The target was a dihydroneopterin aldolase from Alphaproteobacteria: MDDVEEMEVHQRIFLRDYEVVASIGIHEFERKNPQRIIVDVSLEISGDAQKRSAEDRIETVLDYDFLRDCIRDIVIDRHFNLQETLCAEILEICLGPEAVVGARVSTRKPDVYPDCDSVGVEMEFRKGLPEL

The starting binder was a nanobody: QVQLQESGGGLVQAGGSLRLSCAASGSISNAFAPGWYRQAPGKQRELVAAIFKGGTINYANSVKGRFTISRDNAANTVYLQMNSLKPEDTAVYYCNVVELSVTTPNKDYWGQGTQVTVSS

In silico complex, binder last:
């Protein structure tokens, strides 16, 4: 098989500035007072999923409503000590569908400091090979 | 500082089975996506299976229904049960563990690989 590098449109889908209310943080006031958390997700989609999308066909592997619901379900009725834990759980859910070959997720606390928009964490994982 | 050692590879006839094990020198309970990759001669390394910390499992399409990944956190070991093996499954199989990090690049740990050869 001739393995010439294929010219493809690289598709990402994203959710930006999705707001949830979560119980998160190690301080006593954070345990008592849920706070706003802003979530960004960027998903890299496989070539096979791109072909189905380009054919104007309905595909239920991952949609925005499902993603929003999954993120909300992660935070409901739980407490997180660390943003890293929340971010990693969202990342794992995003990587569940076969069509997703990579994901980047950030979580941000917008209400911590008056002189910056937010503080947070960002994590990324690709299902492909890391360079050795 | 995690070291990974694969075992269970070898020569098997088509239709046979093998079970690969990956023993880690430290805890893998917090590893994000322990998994197995393979590389056949002249081909790029590809994902075979991964088992995420929260229990989500991914398989390559070419192995779905034939391979099963599992983990034993108490034994710090990841397994790959390979059934209904085909000559196309012939490759070096590598174990991989990733530690996610927010302050540094993710830390990848790789084993040295174990050869699986499936004869027709």

The site on the target combined a helical stretch (Glu84 to Gly96), a strand (Val121 to Phe125) and loop residues, including Glu98 and Lys127 to Pro130. The nanobody met it with all three CDR loops and part of its framework. Numbering runs sequentially along each chain, without an antibody scheme, and every swap was in the binder. All structures and binding outcomes here were computed, and none was checked by experiment.

## Variant 1

The first variant was Phe52Leu + Gly54Asp + Leu100Ile. In CDR2, Phe52 had rested on the target's Glu92 and Leu95, and Gly54's backbone had hydrogen-bonded to Glu92. CDR3's Leu100 had touched the target's Leu91 and Met123.

Basically, the trio pushed predicted binding sharply downward, and no reliable pose emerged. Placing an aspartate beside the target's Glu92 may have caused repulsion, though any of the swaps could have contributed.

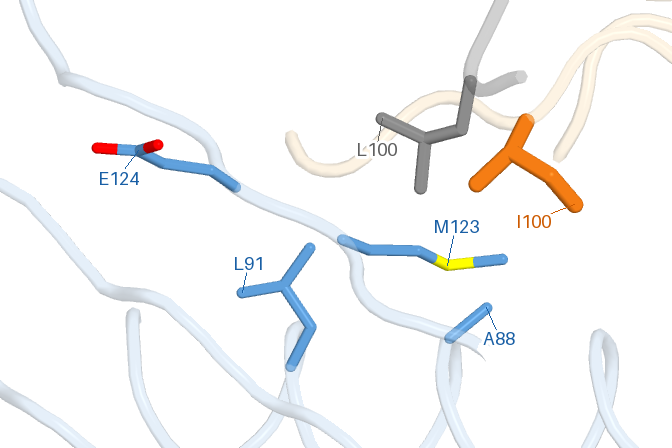
Leu100Ile near the target's Leu91 and Met123, with the old side chain gray, the new one orange and target residues blue. Dashes in these pictures mark polar contacts in a single prediction; the text counts only contacts that most of the models share.

## Variant 2

Next came Gly55Tyr + Val98Arg + Leu100Val. Gly55's backbone had bonded to the target's Glu92, while CDR3's Val98 and Leu100 had covered the target's Phe125, Leu91 and Met123.

In terms of predicted binding, this made the binder far inferior to the starting design. Its placement was uncertain. Adding a charge and shortening a side chain plausibly suited this greasy patch poorly.

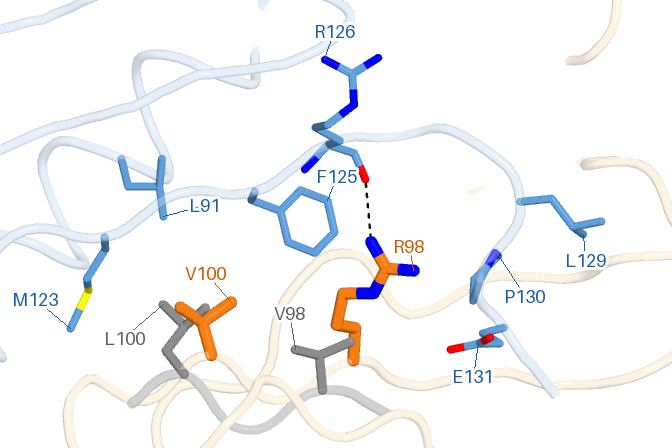
Leu100Val and Val98Arg near the target's Leu91, Met123 and Phe125.

## Variant 3

Ala33Glu + Val98Tyr + Asp108Thr changed two neighbors of the target's Phe125, CDR1's Ala33 and CDR3's Val98. Asp108, also in CDR3, had lain against the target's Pro130.

In silico, these swaps lowered affinity, leaving no trustworthy pose. Burying glutamate against an aromatic ring could have been costly, but that swap was not isolated.

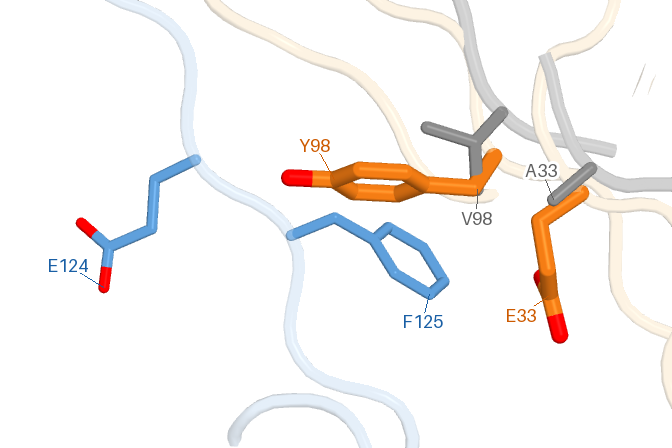
Val98Tyr and Ala33Glu beside the target's Glu124 and Phe125.

## Variant 4

In Phe32Gly + Gly55Asp + Leu100Gln, the replaced CDR1 ring had spanned the target's Leu91, Glu92, Leu95 and Phe125. Gly55 had bonded to the target's Glu92, and Leu100 had touched its Leu91 and Met123.

Modelled binding fell steeply, with no dependable arrangement of the chains. Removing the ring and making position 100 polar probably stripped away much of the hydrophobic contact.

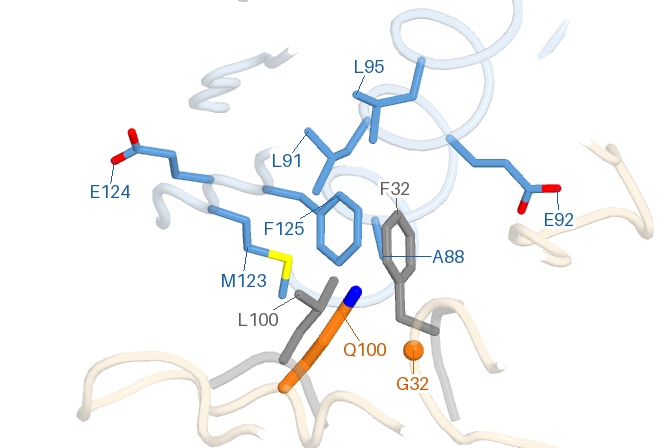
Leu100Gln and Phe32Gly, laid onto the earlier pose, near the target's Leu91, Leu95, Met123 and Phe125.

## Variant 5

Phe52Tyr + Thr56His + Asn58Gln concentrated on CDR2. Phe52 had touched the target's Glu92 and Leu95. Thr56 had hydrogen-bonded to the target's Glu92 through both backbone and side chain, and Asn58 to its Lys127 and Gly96 backbone.

As a predicted binder, this variant was far below the starting design and could not be placed reliably. Hydrogen bonds need precise geometry, which the longer histidine and glutamine may have missed.

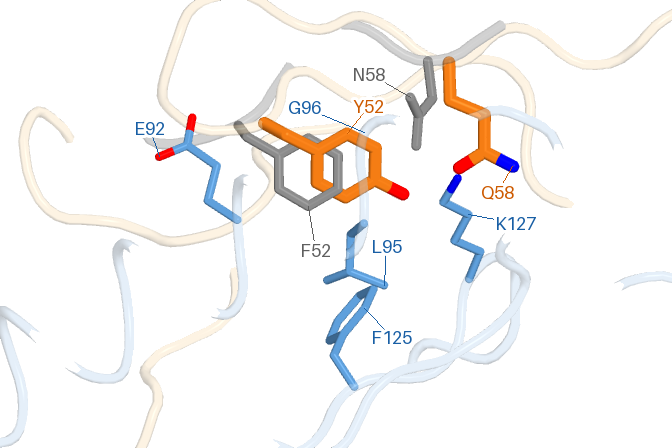
Phe52Tyr and Asn58Gln near the target's Glu92, Leu95, Gly96 and Lys127.

## Variant 6

Gly55Tyr + Val102Asn + Asn106Gly altered Gly55, a partner of the target's Glu92, and two CDR3 residues. Val102 had nestled against the target's Glu84, Val121 and Met123, and Asn106 had bonded to its Glu124 backbone.

In silico, affinity dropped greatly, and the pose was unresolved. Glycine permits backbone angles that other residues resist, so replacing Gly55 may have distorted CDR2, although the CDR3 swaps were also suspects.

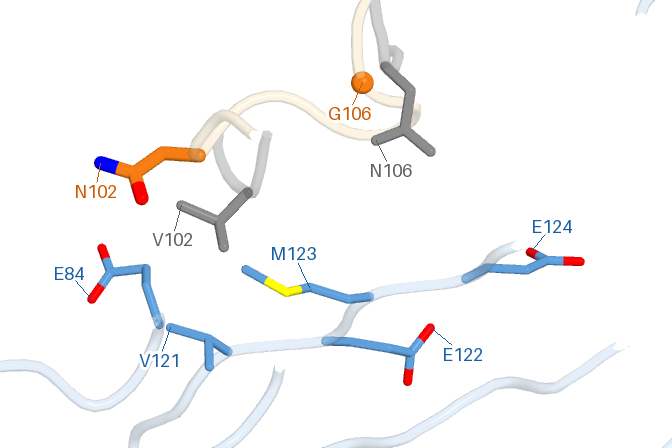
Val102Asn and Asn106Gly, laid onto the earlier pose, near the target's Glu84, Val121, Met123 and Glu124.

## Variant 7

Val98Tyr was tried alone, replacing a small side chain that had touched the target's Phe125.

Basically, this swap drove predicted binding far downward. Without a credible pose, contacts could not explain why. The larger ring may have fitted poorly among the starting design's other residues.

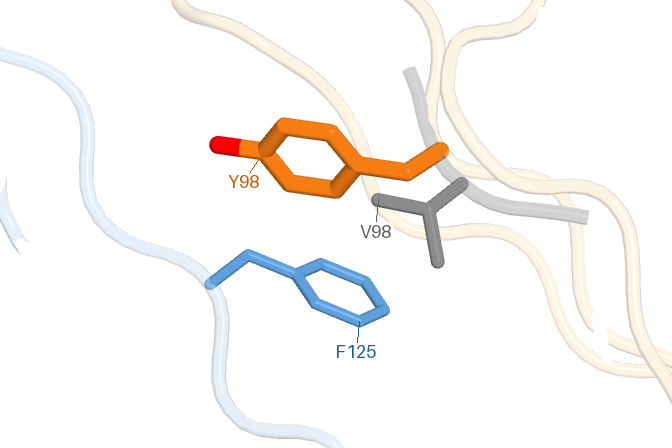
Val98Tyr beside the target's Phe125.

## Variant 8

The next combination was Gly54Trp + Val98Tyr + Asp108Thr. Gly54 had offered only a backbone bond to the target's Glu92, while Val98 had touched its Phe125 and Asp108 its Pro130.

In terms of predicted binding, this variant was far superior and became the best design so far, carrying all three swaps forward. Trp54 kept the backbone bond and spread over the target's Ala88, Glu89 and Glu92. Tyr98 met the target's Phe125, while Thr108 had no steady partner. Elsewhere, the binder's Phe32 reached the target's Ala88, and Asn106 lost its bond to the target's Glu124.

Tryptophan's broad ring plausibly helped by covering more helix, but it was never tested alone. Since Val98Tyr had fared badly by itself, its effect evidently depended on the accompanying swaps.

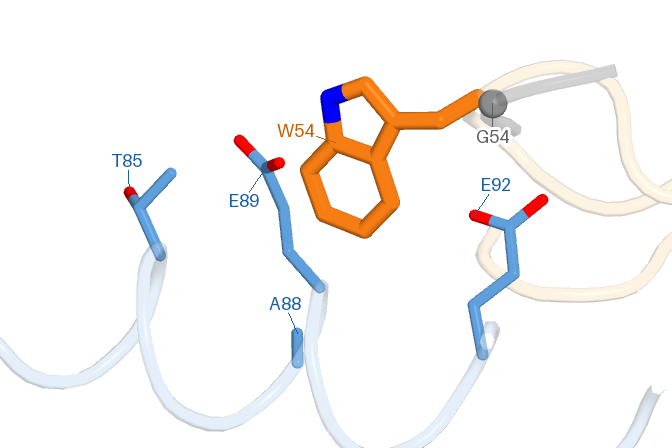
Gly54Trp near the target's Thr85, Ala88, Glu89 and Glu92.

## Variant 9

Phe32Leu + Phe52Trp + Leu100Phe reshaped the hydrophobic contacts. Both phenylalanines had touched the target's Glu92, Leu95 and Phe125, with Phe32 also reaching Ala88 and Leu91. Leu100 had met the target's Met123.

In silico, affinity fell far below that of the best design so far, and no convincing complex formed. All three replacements were hydrophobic, suggesting that shape mattered as well as greasiness.

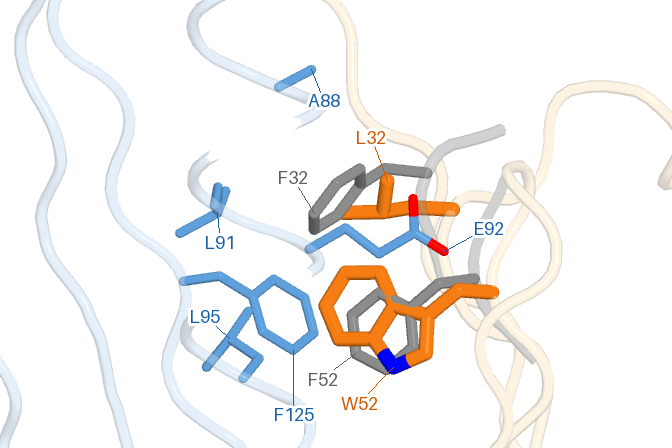
Phe52Trp and Phe32Leu near the target's Leu91, Glu92, Leu95 and Phe125.

## Variant 10

Phe32Ile + Thr56Gln + Val102Tyr touched every CDR. Phe32 had bridged the target's helix and Phe125, Thr56 had bonded to its Glu92, and Val102 had contacted its Glu84 and Val121.

The swaps sent expected binding sharply downward, with the pose left in doubt. Isoleucine may have covered less than the ring, and glutamine may have overshot threonine's hydrogen-bonding position.

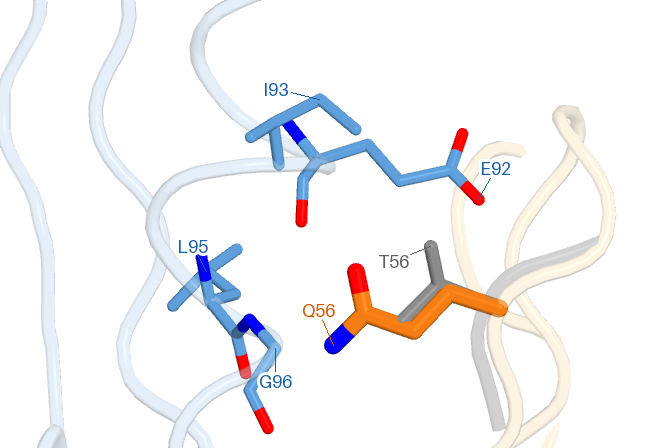
Thr56Gln, laid onto the earlier pose, near the target's Glu92, Leu95 and Gly96.

## Variant 11

Thr103Leu + Thr104Gly + Asn106Asp changed CDR3 residues that had no steady target contact in the best design so far.

In terms of predicted binding, the variant came out ahead, and all three swaps were kept. Leu103 and Gly104 had no stable partners, and Asp106 only grazed the target's Glu124 and Leu132. The binder's Leu100, however, regained contact with the target's Leu91. A change in loop shape may have seated it better.

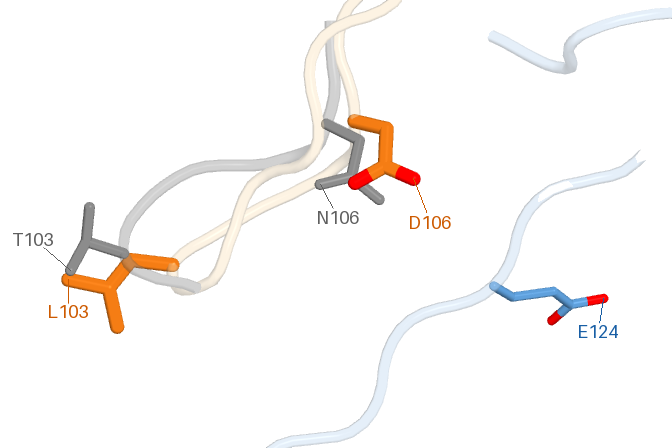
Asn106Asp and Thr103Leu, shown with the target's Glu124.

## Variant 12

Phe32Tyr + Phe52Tyr + Thr108His added hydroxyls to the rings that had shared the target's Glu92, Leu95 and Phe125. It also replaced Thr108, which by now touched the target's Leu132.

In silico, affinity was much reduced, and the binder had no reliable position. A hydroxyl buried at position 32 without a partner was one possible cost, and histidine's bulk another.

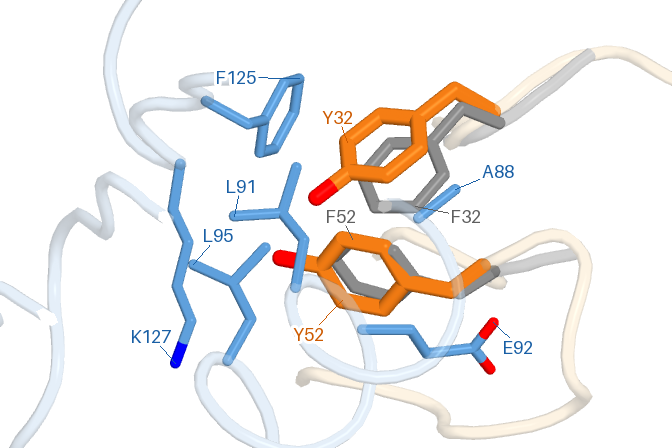
Phe32Tyr and Phe52Tyr, laid onto the earlier pose, near the target's Leu91, Glu92, Leu95 and Phe125.

## Variant 13

Phe32Tyr + Phe52Met + Lys107Leu revisited both rings over the target's Leu95 and Phe125, along with a CDR3 lysine that had only brushed the target's Leu132.

Basically, predicted binding plunged, again without a dependable pose. Every variant replacing Phe32 had fared badly, suggesting a snug fit there, although other swaps always came along.

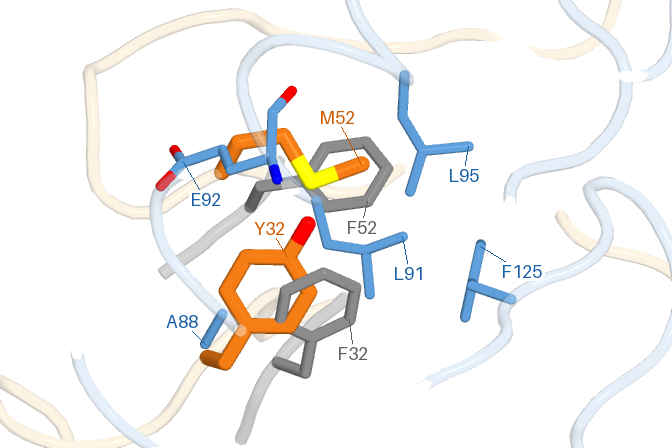
Phe32Tyr and Phe52Met near the target's Leu91, Glu92, Leu95 and Phe125.

## Variant 14

Thr108Asp restored the starting residue in place of a threonine that had leaned on the target's Leu132.

As a predicted binder, the variant was far inferior to the best design so far. Asp108 held no steady contact. The binder's Tyr37 lost touch with the target's Pro130, while the backbone of its Lys53 gained a bond to the target's Glu92. This single swap showed that threonine mattered in this design, perhaps because a negative charge sat poorly near the target's Leu132 and acidic Glu131.

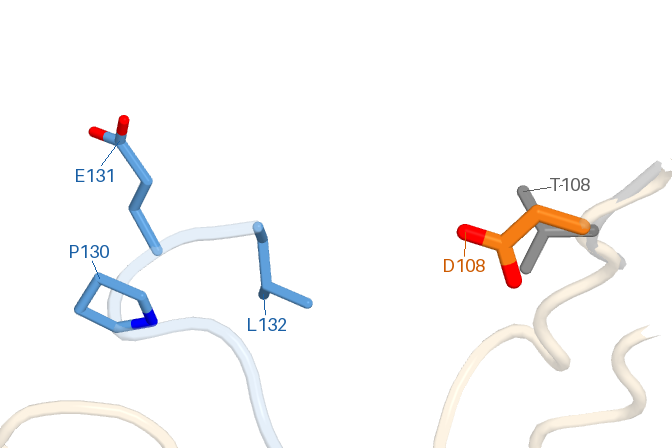
Thr108Asp near the target's Pro130, Glu131 and Leu132.

## Variant 15

Phe52Tyr was tested alone, on the ring that had contacted the target's Glu92, Leu95 and Phe125.

In silico, affinity was essentially unchanged, and the swap was not kept. Tyr52 touched the same residues. The binder's Lys53 gained a backbone bond to the target's Glu92, while its Asn58 lost the bond to the target's Lys127. The hydroxyl seemed tolerable, shifting suspicion in variants 5 and 12 toward the other swaps.

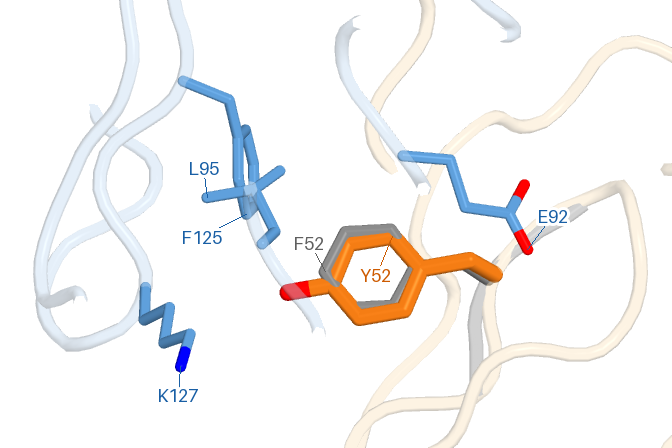
Phe52Tyr near the target's Glu92, Leu95, Phe125 and Lys127.

## Variant 16

In Lys53Asn + Thr56His + Val102Lys, the old Lys53 had skimmed the target's Glu92, Thr56 had hydrogen-bonded to it, and Val102 had touched the target's Glu84.

The combination pushed modelled binding far downward and gave no trustworthy pose. Any attraction between the new lysine and the target's Glu84 was apparently insufficient, perhaps because Thr56's hydroxyl was gone.

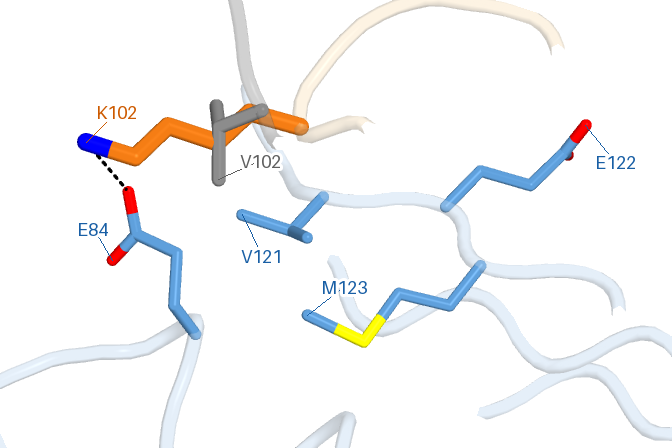
Val102Lys near the target's Glu84, Val121 and Met123.

## Variant 17

Pro34Leu replaced a CDR1 residue with no steady target contact.

In terms of predicted binding, this improved on the best design so far and was kept. Leu34 also stayed clear of the target. The binder's Lys53 gained a backbone bond to the target's Glu92, but so it had in variants 14 and 15, so contacts did not explain the gain. Removing proline's backbone constraint may have helped CDR1 settle.

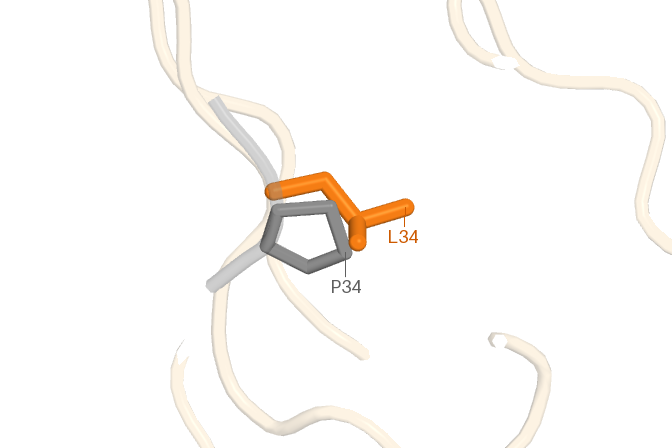
Pro34Leu, with no target residue close enough to be drawn.

## The final design

The overall best carried Pro34Leu + Gly54Trp + Val98Tyr + Thr103Leu + Thr104Gly + Asn106Asp + Asp108Thr. It had a confidently modelled interface and was predicted to bind far better than the start.

Its sequence was: QVQLQESGGGLVQAGGSLRLSCAASGSISNAFALGWYRQAPGKQRELVAAIFKWGTINYANSVKGRFTISRDNAANTVYLQMNSLKPEDTAVYYCNVYELSVLGPDKTYWGQGTQVTVSS

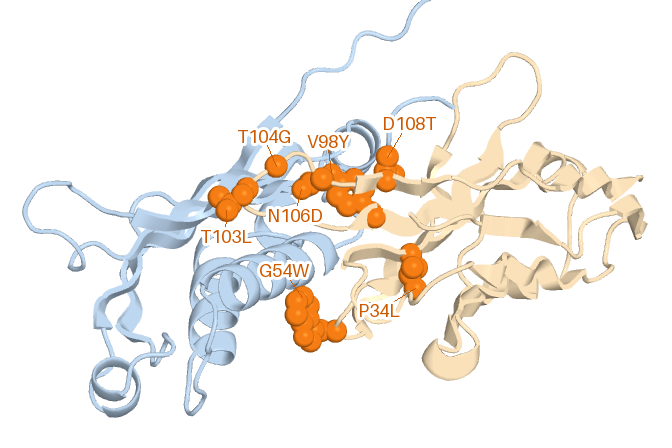
The final complex, with the target pale blue, the binder pale orange and side chains that differ from the start as orange spheres.

The predictions favored well-fitted hydrophobic cover over the target's Ala88, Leu91, Leu95, Met123 and Phe125. The binder supplied this with Phe32, Leu100 and phenylalanine or tyrosine at 52, alongside a small Ala33. Trp54 on the helix and Tyr98 on the target's Phe125 were favored in combination with a neutral Thr108.

The target's Glu92 was the polar anchor, held by the binder's backbone from Lys53 to Thr56 and by Thr56's hydroxyl. The binder's Asn58 bonded to the helix end and the target's Lys127, while its Asn61 and Lys64 engaged the target's Glu98.

The predictions disfavored aspartate at binder position 108 in the improved design, and Tyr98 introduced alone. They also disfavored every variant replacing Phe32, Gly55, Thr56, Leu100 or Val102, though none of these was changed singly. With those contacts preserved, they favored leucine at 34 and the combined swaps at 103, 104 and 106, all positions that hardly met the target.